Side-chain changes in a nanobody directed at RNA 2',3'-cyclic phosphodiesterase

A surface that mixes many arginines and lysines with aromatic rings and a few acids poses an awkward chemical problem, because a binder must cover the nonpolar patches while compensating the charged groups for the water it displaces. The site examined here, on RNA 2',3'-cyclic phosphodiesterase from Pseudomonadota, was such a surface. All structures and effects on binding were inferred by computation, and none was measured.

Target sequence: MPRLFAGLEIPEHVGQSLARLRQPLPGASWVEPENYHLSLRFAGDIDNGTARELTELLSRIESGTFELQLSGLGAFGGNDPRAIWAGAKGGLGLAELARAVERAARSAGLAPATRNFKPHVTLARLRHTPVDLVARYLGRNGGFRSEPFAVERFVLFSSKPKVGGGPYVVEAAFPLVGASYAADEEDWSTLGGA

Starting nanobody: QLQLQESGPGLVKPSETLSLTCTVSGGSINSDDYAWGWIRQPPGKGLEWIGHIDDYGDTYYNPSLENRVTISVDTSKNQFSLKLSSVTAADTAVYYCARAPPGNFRSNNFDVRGQGTLVTVSS

Folding the sequences together gives this model.
């Protein structure tokens, strides 16, 4: 069963900027730059029939292109920190895309997502990292901002079945309305997964 | 492979706090896109969702229990826990820990579940 999620790719030059934020931190597993992404919706380990239906429904989304900027750093997990991330700002365009992807997921038979959409790019996963060290890291680096970049497509990624994590493979790509001519000439054979 | 094991006292006195721990082996509790949670089955009744904690660390509780429930994670021990305060006989049930995508807890669609542990609330 493929393990799938819908998401946004991070341009290489933005990924290089994020990679400069890496530094020694006890318990941190830093994400490799080729694996940076913004998750829109986790589909899980789903059968091929559901994966095909999801892919078809995602292909019908007519959300417009928008600008995204990574701005600021944060952490999840409170007193037992679990992740460090860069926040993402994409305004109404990102919010509308996330809602459209959620509707497609529900129509494909997936259970509704129960958490609020918190757009971010994970930089590190944390295990037994002292909260005061995370706070100092965020204080030193929290002013981070990327240059704004255009989002012209979203993709369906696969990850390792049952385990997750990278490497992430683009199984299908879905141009947004207003995307440049060159972006929609990618291989149509990647639609529908496998 | 990934396994979940409940542990804690099988007998709890009325008005006390029920406390259970779930130990995760064969995988990491700090993984993306999964939630970790608790369900129970009272005698003669169906499964009841208690609550879960998502991969961001946010907690979600059954509204009927929410003022009595705490769920937390300890990444260093690869464990998560349930505390249910002010218990009564109505809280007697088999308690299970589970993993699933966050939305699946409310629909009782888990990809991994523990064996379950009976907790009896009795004088």
């Amino acid at each position: 069963m493929p393990r799938l999620f819908a998401g946004l790719e991070i341009p290489e030059h933005v990924g290089q900027s994020l990679a400069r934020l890496r530094q020694p931190l006890p318990g941190a597993s830093w994400v490799e730059p080729e694996n940076y992404h913004l998750s829109l919706r986790f589909a899980g380990d789903i059968d091929n029939g559901t994966a095909r239906e999801l892919t078809e429904l995602l292909s019908r989304i007519e959300s417009g292109t928008f600008e995204l900027q990574l701005s600021g750093l944060g952490a999840f997990g409170g007193n037992d920190p679990r992740a460090i991330w860069a926040g993402a700002k994409g305004g109404l365009g990102l919010a509308e895309l996330a809602r459209a992807v959620e509707r497609a997921a529900r129509s494909a038979g997936l259970a509704p997502a129960t958490r609020n959409f918190k757009p971010h790019v994970t930089l590190a996963r944390l295990r037994h990292t002292p909260v005061d060290l995370v706070a100092r890291y965020l204080g030193r680096n929290g002013g981070f901002r990327s240059e704004p970049f255009a989002v012209e497509r979203f993709v369906l990624f696969s990850s390792k079945p049952k385990v997750g994590g990278g490497p992430y493979v683009v199984e299908a790509a879905f141009p947004l309305v207003g995307a440049s001519y060159a972006a929609d000439e990618e291989d149509w054979s990647t639609l529908g997964g496998a | 492979q990934l396994q979940l094991q409940e542990s804690g006292p099988g007998l709890v006195k009325p008005s006390e706090t029920l406390s259970l721990t779930c130990t995760v082996s064969g995988g990491s509790i700090n993984s993306d896109d999964y939630a970790w949670g608790w369900i129970r089955q009272p005698p003669g009744k169906g499964l009841e969702w208690i609550g879960h904690i998502d991969d961001y660390g946010d907690t979600y509780y059954n509204p009927s229990l929410e003022n009595r429930v705490t769920i937390s994670v300890d990444t260093s021990k690869n464990q998560f826990s349930l505390k249910l305060s002010s218990v009564t006989a109505a809280d007697t049930a088999v308690y299970y820990c589970a993993r699933a995508p966050p939305g699946n807890f409310r629909s009782n669609n888990f990809d991994v579940r523990g064996q379950g542990t009976l907790v009896t609330v009795s004088s």

Residues are numbered sequentially along each chain, not by an antibody scheme, and belong to the binder unless assigned to the target. Each candidate was made from the running best, initially the starting nanobody, and compared with it.

The first candidate carried Asp32→Glu in CDR1 and was more likely to bind, by the model. Aspartate had formed a salt bridge with target Arg125. Glutamate kept the bridge and also packed against that arginine, probably helped by its extra methylene, while framework Thr75 gained packing on target Arg127. The change was kept.

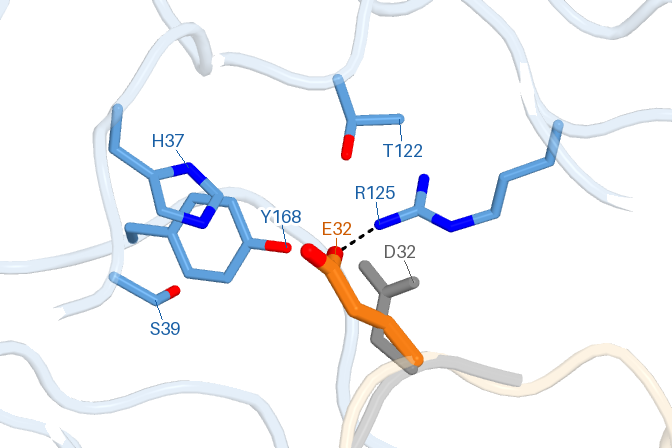
Asp32→Glu is shown near target Thr122, Arg125 and Tyr168, with the old side chain gray, the new one orange and target residues blue. Throughout, dashed lines are the polar contacts of just the one model drawn; the text goes by what most predictions agree on, which may be fewer bonds.

With Asp33→Asn in CDR1 and Arg106→Lys in CDR3, predicted binding was stronger. Residue 33 stayed against target Phe42 and exchanged its salt bridge to target Arg115 for a hydrogen bond. Arg106 had only grazed target Thr114, and lysine made no lasting contact. These contacts did not explain the gain, and both changes were carried forward.

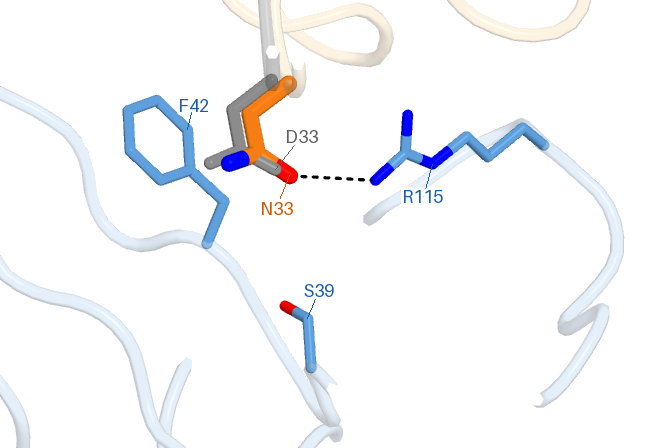
Asp33→Asn is shown with target Ser39, Phe42 and Arg115.

Tyr60→Trp in CDR2 left predicted binding about the same. Tryptophan packed on target Thr114 and Arg115, which tyrosine had scarcely reached. The larger ring thus added contact without evident benefit, and Tyr60 stayed.

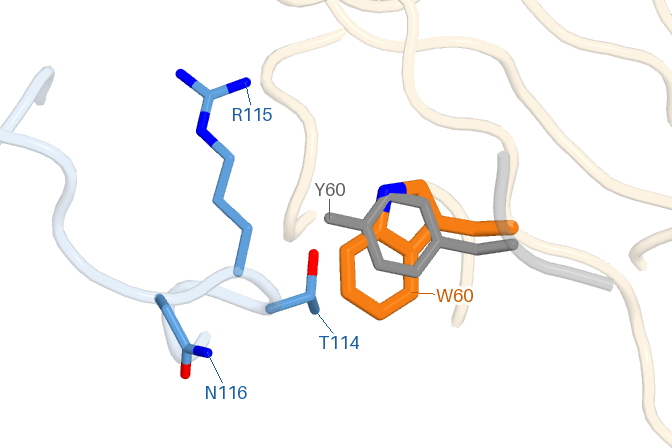
Tyr60→Trp is shown with target Thr114, Arg115 and Asn116.

The candidate with Glu32→Tyr underperformed greatly in silico and was dropped. In the running best, Glu32 now hydrogen-bonded to target Thr122, whereas the tyrosine variant could not be placed reliably on the target. A bulky, rigid ring may have fitted poorly where a flexible acid had served.

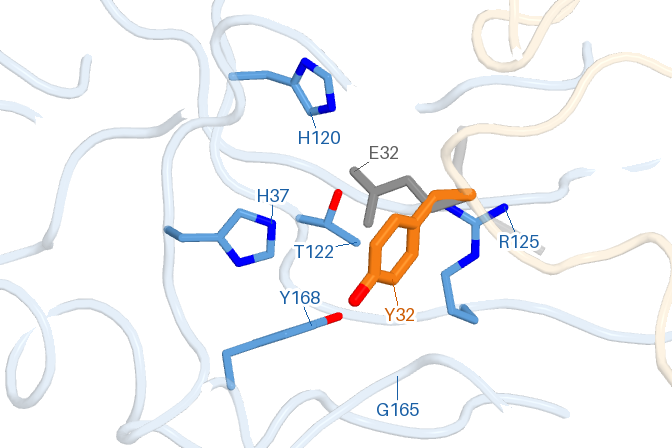
Glu32→Tyr is overlaid on the earlier pose, near target His120, Thr122 and Arg125.

Tyr60→Glu strengthened predicted binding and entered the running best. Tyrosine had brushed target Thr114 and Arg115, and glutamate brushed only the threonine, but binder Asp54 gained a salt bridge with target Arg115. The benefit may therefore have been indirect, with a smaller, acidic side chain helping CDR2 settle around the arginine.

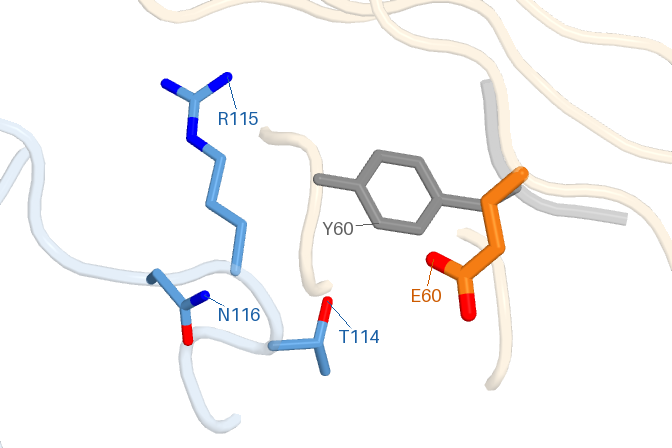
Tyr60→Glu is shown with target Thr114, Arg115 and Asn116.

Combining Glu32→Asp with Pro101→Asp in CDR3 made the nanobody less likely to bind, by the model. It adopted a different pose, in which residue 32 lost its hydrogen bond to target Thr122 and only skimmed target Thr114 and Asn116. Asp101 found no steady partner, whereas proline had rested on target Phe42. Either change could have been responsible, and neither was kept.

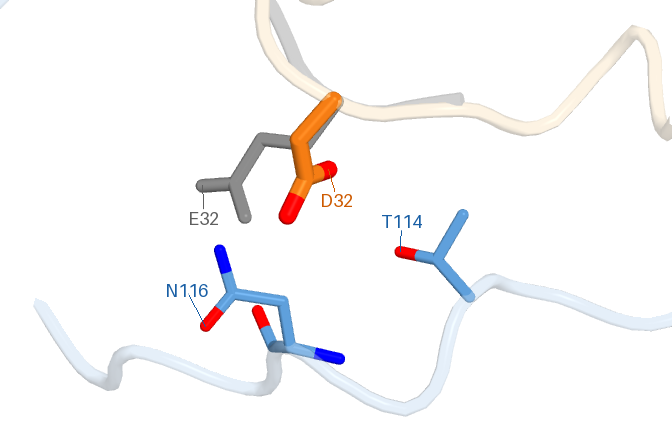
Glu32→Asp is shown near target Thr114 and Asn116, with the old binder overlaid on the new pose.

After Asn30→Glu in CDR1 and Pro102→Tyr in CDR3, predicted binding was much weaker, and the pair was discarded. Asn30 had hydrogen-bonded to target Arg82 and Arg125 and to the backbone of target Arg82 and Leu126. Glutamate replaced this network with a salt bridge to target Arg127, and the backbone bonds from Ile29 and Asp54 to target Arg82 also disappeared. Residue 102 packed on target Arg115 in both forms, so the lost network seemed the likelier cause. New salt bridges elsewhere did not make up for the losses.

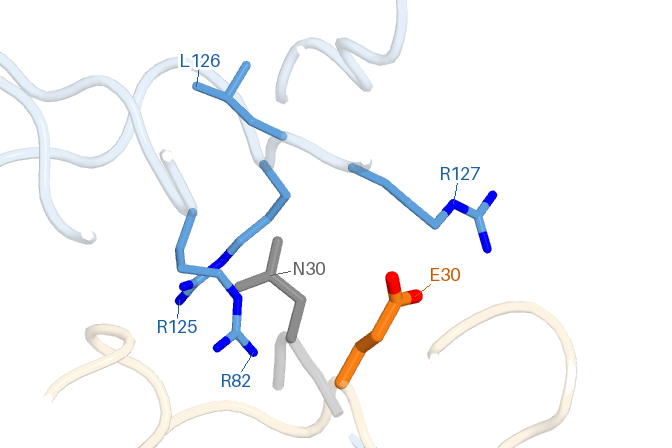
Asn30→Glu is shown with target Arg82, Arg125, Leu126 and Arg127.

Gly103→Tyr in CDR3 underperformed in silico, and the running best stood. Glycine had lightly touched target Ala111, Pro112 and Thr114. Tyrosine packed on target Arg41, Phe42, Ala111 and Ala113 and hydrogen-bonded to the arginine and nearby backbone. The richer contacts did not explain the result, although replacing glycine might have strained this version of the loop.

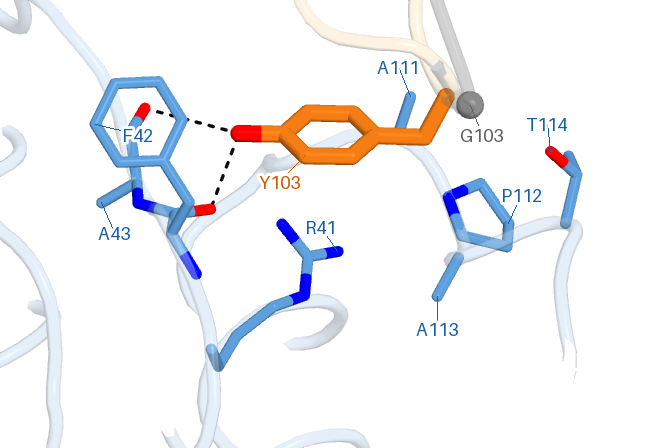
Gly103→Tyr is shown with target Arg41, Phe42, Ala111 and Ala113.

A candidate bearing Glu32→His, Asn33→Trp and Arg99→Trp was far less likely to bind, by the model, and was set aside. Glu32 had bonded to target Thr122, Asn33 had lain against target Phe42, and Arg99 in CDR3 had sat near the like charge of target Arg3. No dependable pose emerged. Crowding by three rings may have outweighed any relief of that repulsion.

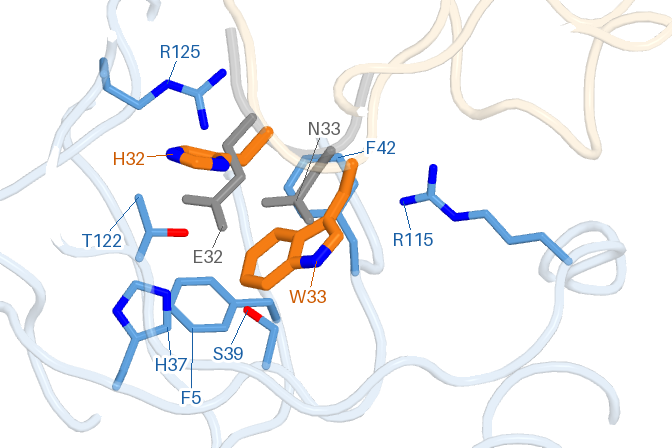
Glu32→His and Asn33→Trp are overlaid on the earlier pose, near target Phe42, Arg115 and Thr122.

Asp55→Glu in CDR2, made with Asn104→His in CDR3, weakened predicted binding sharply, and neither was retained. Asp55 had formed a salt bridge with target Arg115, while Asn104 had hardly met target Ala111. The new pose was uncertain. Since glutamate preserved the charge, side-chain length may have mattered at 55, but the histidine could not be excluded as the cause.

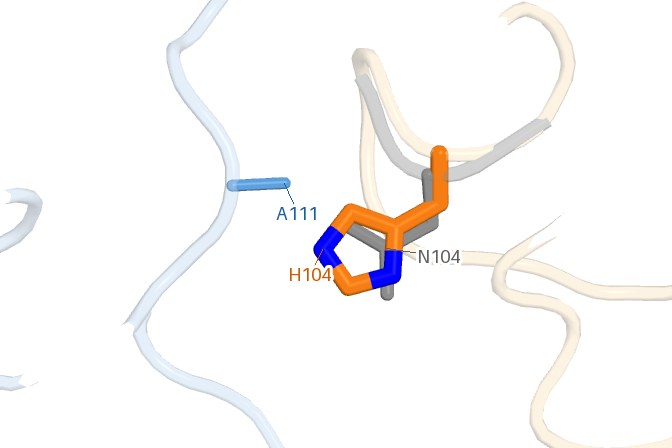
Asn104→His is shown with target Ala111.

With Ile29→Val, Tyr34→Leu and Tyr56→Arg, the nanobody underperformed in silico, and the set was dropped. In an altered pose, CDR1 residue 29 lost its backbone bond to target Arg82, and residue 34 left target Arg3 and Phe42. Tyr56 in CDR2 had nestled among target Phe76, Arg115, Lys118 and His120, whereas arginine only packed on the phenylalanine and hydrogen-bonded to the histidine. A cation plausibly suited this basic pocket less well than a ring, though its effect was not isolated.

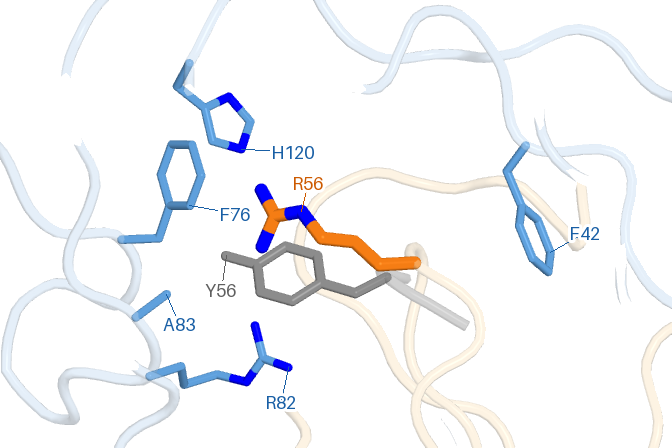
Tyr56→Arg is shown near target Phe76 and His120, with the old binder overlaid on the new pose.

Pro101→Asp, Pro102→Ile and Gly103→Tyr together outperformed the running best in silico, and all three were kept. Asp101 preserved proline's packing on target Phe42 and added a salt bridge to target Arg3 and a hydrogen bond to the backbone of target Asp45, despite lying near that residue's negative charge. Ile102 packed on target Phe42 as well as Arg115, and Tyr103 lay against target Arg41 and Ala113. In CDR1, Glu32 switched from target Thr122 to Tyr168, Asn33 regained its bond to target Arg115, and Tyr34 left target Phe42 and bonded to the backbone of target Lys162.

Asp101 and Tyr103 had each appeared in a candidate with weaker predicted binding. Replacing both prolines may have freed the loop to position them, but no single change could be credited.

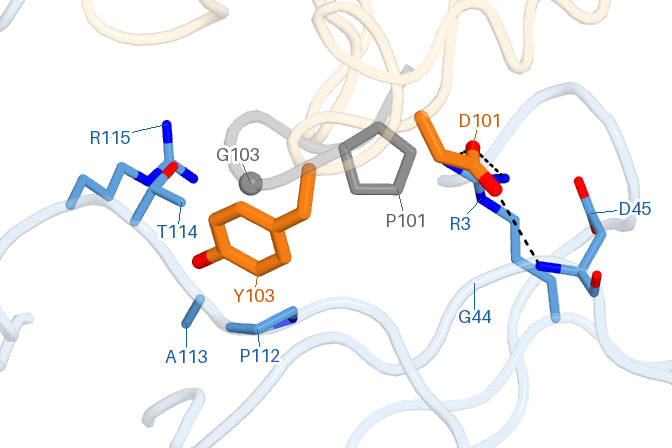
Gly103→Tyr and Pro101→Asp are shown with target Arg3, Asp45 and Ala113.

Predicted binding was far weaker with the next set, Asn30→Gln, Tyr34→Gln and Asp54→Ala, which was not kept. These changes touched Asn30's network around target Arg82, Tyr34's contacts with target Arg3, Lys162 and Val163, and Asp54's salt bridge to target Arg115. Alanine could not form such a bridge, but without a trustworthy pose the three effects could not be separated.

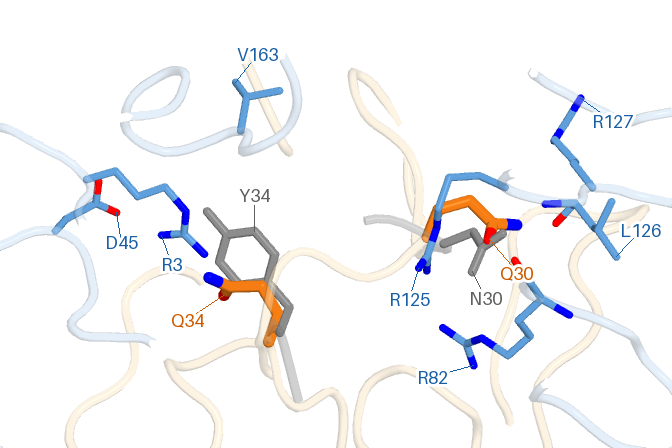
Asn30→Gln and Tyr34→Gln are overlaid on the earlier pose, near target Arg3, Arg82 and Arg125.

Asn33→Ile alone made the nanobody much less likely to bind, by the model, so asparagine stayed. It had packed on target Phe42 and hydrogen-bonded to target Arg115, and the variant had no reliable placement. Both aspartate and asparagine had offered that arginine an oxygen, which suggested that a branched hydrocarbon lacked the polarity or shape needed here.

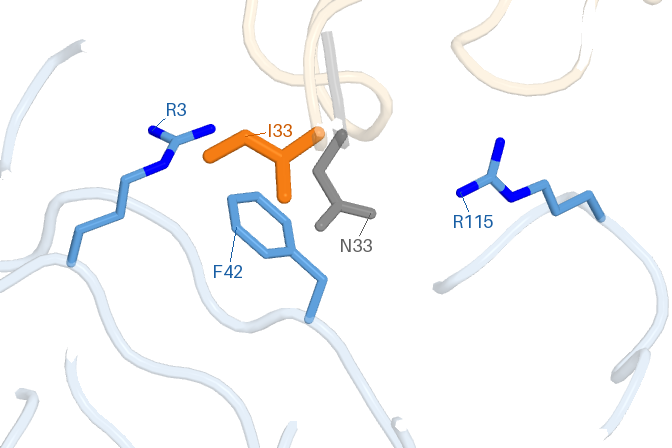
Asn33→Ile is overlaid on the earlier pose, near target Arg3, Phe42 and Arg115.

The CDR3 combination Ile102→Val, Tyr103→Gly and Asn108→Gly underperformed by a wide margin in silico and was discarded. It shortened the side chain resting on target Phe42 and Arg115 and removed the ring covering target Arg41 and Ala113, while Asn108 had made no regular contact. The pose was unresolved, perhaps through lost packing and the looseness of two added glycines.

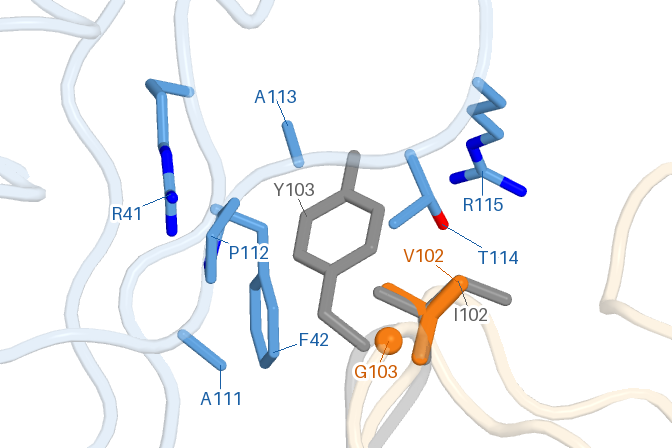
Tyr103→Gly and Ile102→Val are overlaid on the earlier pose, near target Arg41, Phe42 and Arg115.

Tyr103→Glu gave much weaker predicted binding, and tyrosine was retained. Glutamate still packed on target Ala113 but lost target Arg41, forming no salt bridge with it. The pose shifted, costing Tyr34 its bond to target Val163 and Thr75 its contacts with target Arg127. In this loop, a broad ring apparently suited the arginine better than an opposite charge.

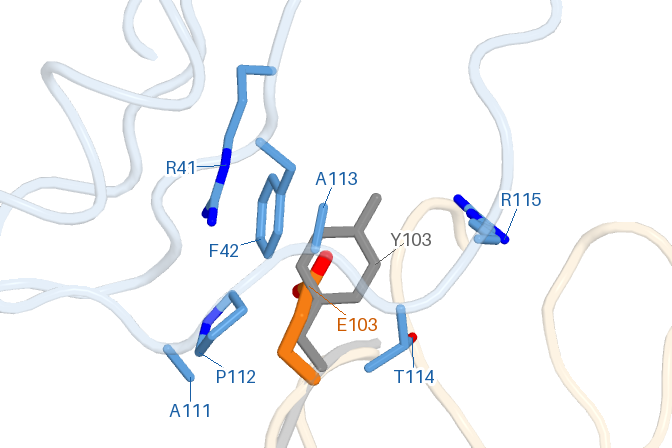
Tyr103→Glu is shown with target Arg41, Phe42 and Ala113.

With Asp54→Glu, Asp101→Asn and Tyr103→Trp, the candidate was far less likely to bind, by the model, and was not adopted. The changes lengthened an acid paired with target Arg115, neutralized the one paired with target Arg3, and enlarged the ring on target Arg41. No convincing pose was found, and any of the three could have contributed.

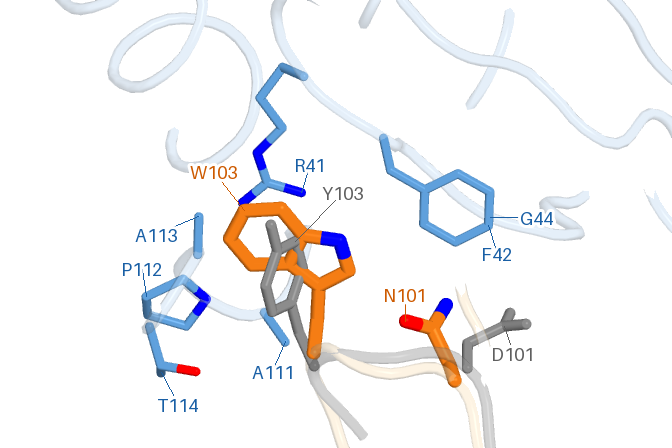
Tyr103→Trp and Asp101→Asn are overlaid on the earlier pose, near target Arg41, Phe42 and Ala113.

The overall best design carried Asp32→Glu, Asp33→Asn, Tyr60→Glu, Pro101→Asp, Pro102→Ile, Gly103→Tyr and Arg106→Lys. Its predicted binding was far stronger than that of the starting nanobody, and its interface was modelled with confidence.

Final sequence: QLQLQESGPGLVKPSETLSLTCTVSGGSINSENYAWGWIRQPPGKGLEWIGHIDDYGDTEYNPSLENRVTISVDTSKNQFSLKLSSVTAADTAVYYCARADIYNFKSNNFDVRGQGTLVTVSS

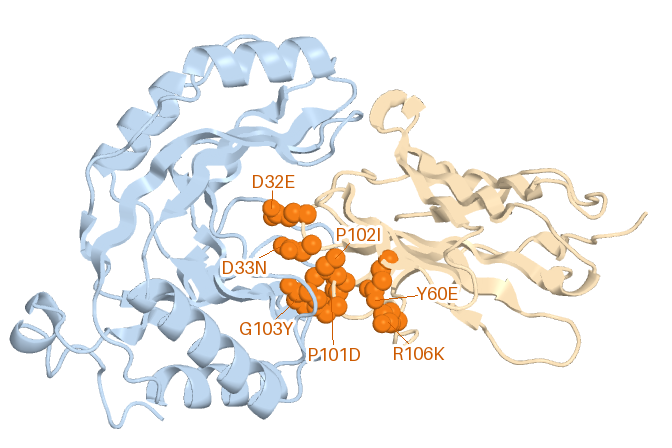
The whole final complex is shown with the target pale blue, the binder pale orange and side chains that differ from the start as orange spheres.

The predictions favored a binder that met this target's basic residues with well-placed acids, amides and rings. In CDR1, that meant Asn30 for hydrogen bonds around target Arg82 and Arg125, glutamate at 32, a small polar residue at 33, and Tyr34 against target Arg3. In CDR2, Asp54 and Asp55 paired with target Arg115, Asp58 paired with target Lys118, Tyr56 lay against target Phe76 and His120, and glutamate was preferred to a ring at 60. In CDR3, Asp101, Ile102 and Tyr103 were favored as a unit over target Arg3, Phe42 and Arg41. Framework Thr75 held the edge near target Asp80 and Arg127. Several of these positions were changed only in groups or not at all, so their roles rested mainly on modelled contacts.

The predictions disfavored a ring at 32, isoleucine at 33, glutamate at 103, and Tyr103 while both prolines remained, as well as combinations that disturbed Asn30, Tyr34, Tyr56 or the aspartates at 54 and 55. Neither extra contact nor extra negative charge was enough by itself to ensure stronger predicted binding.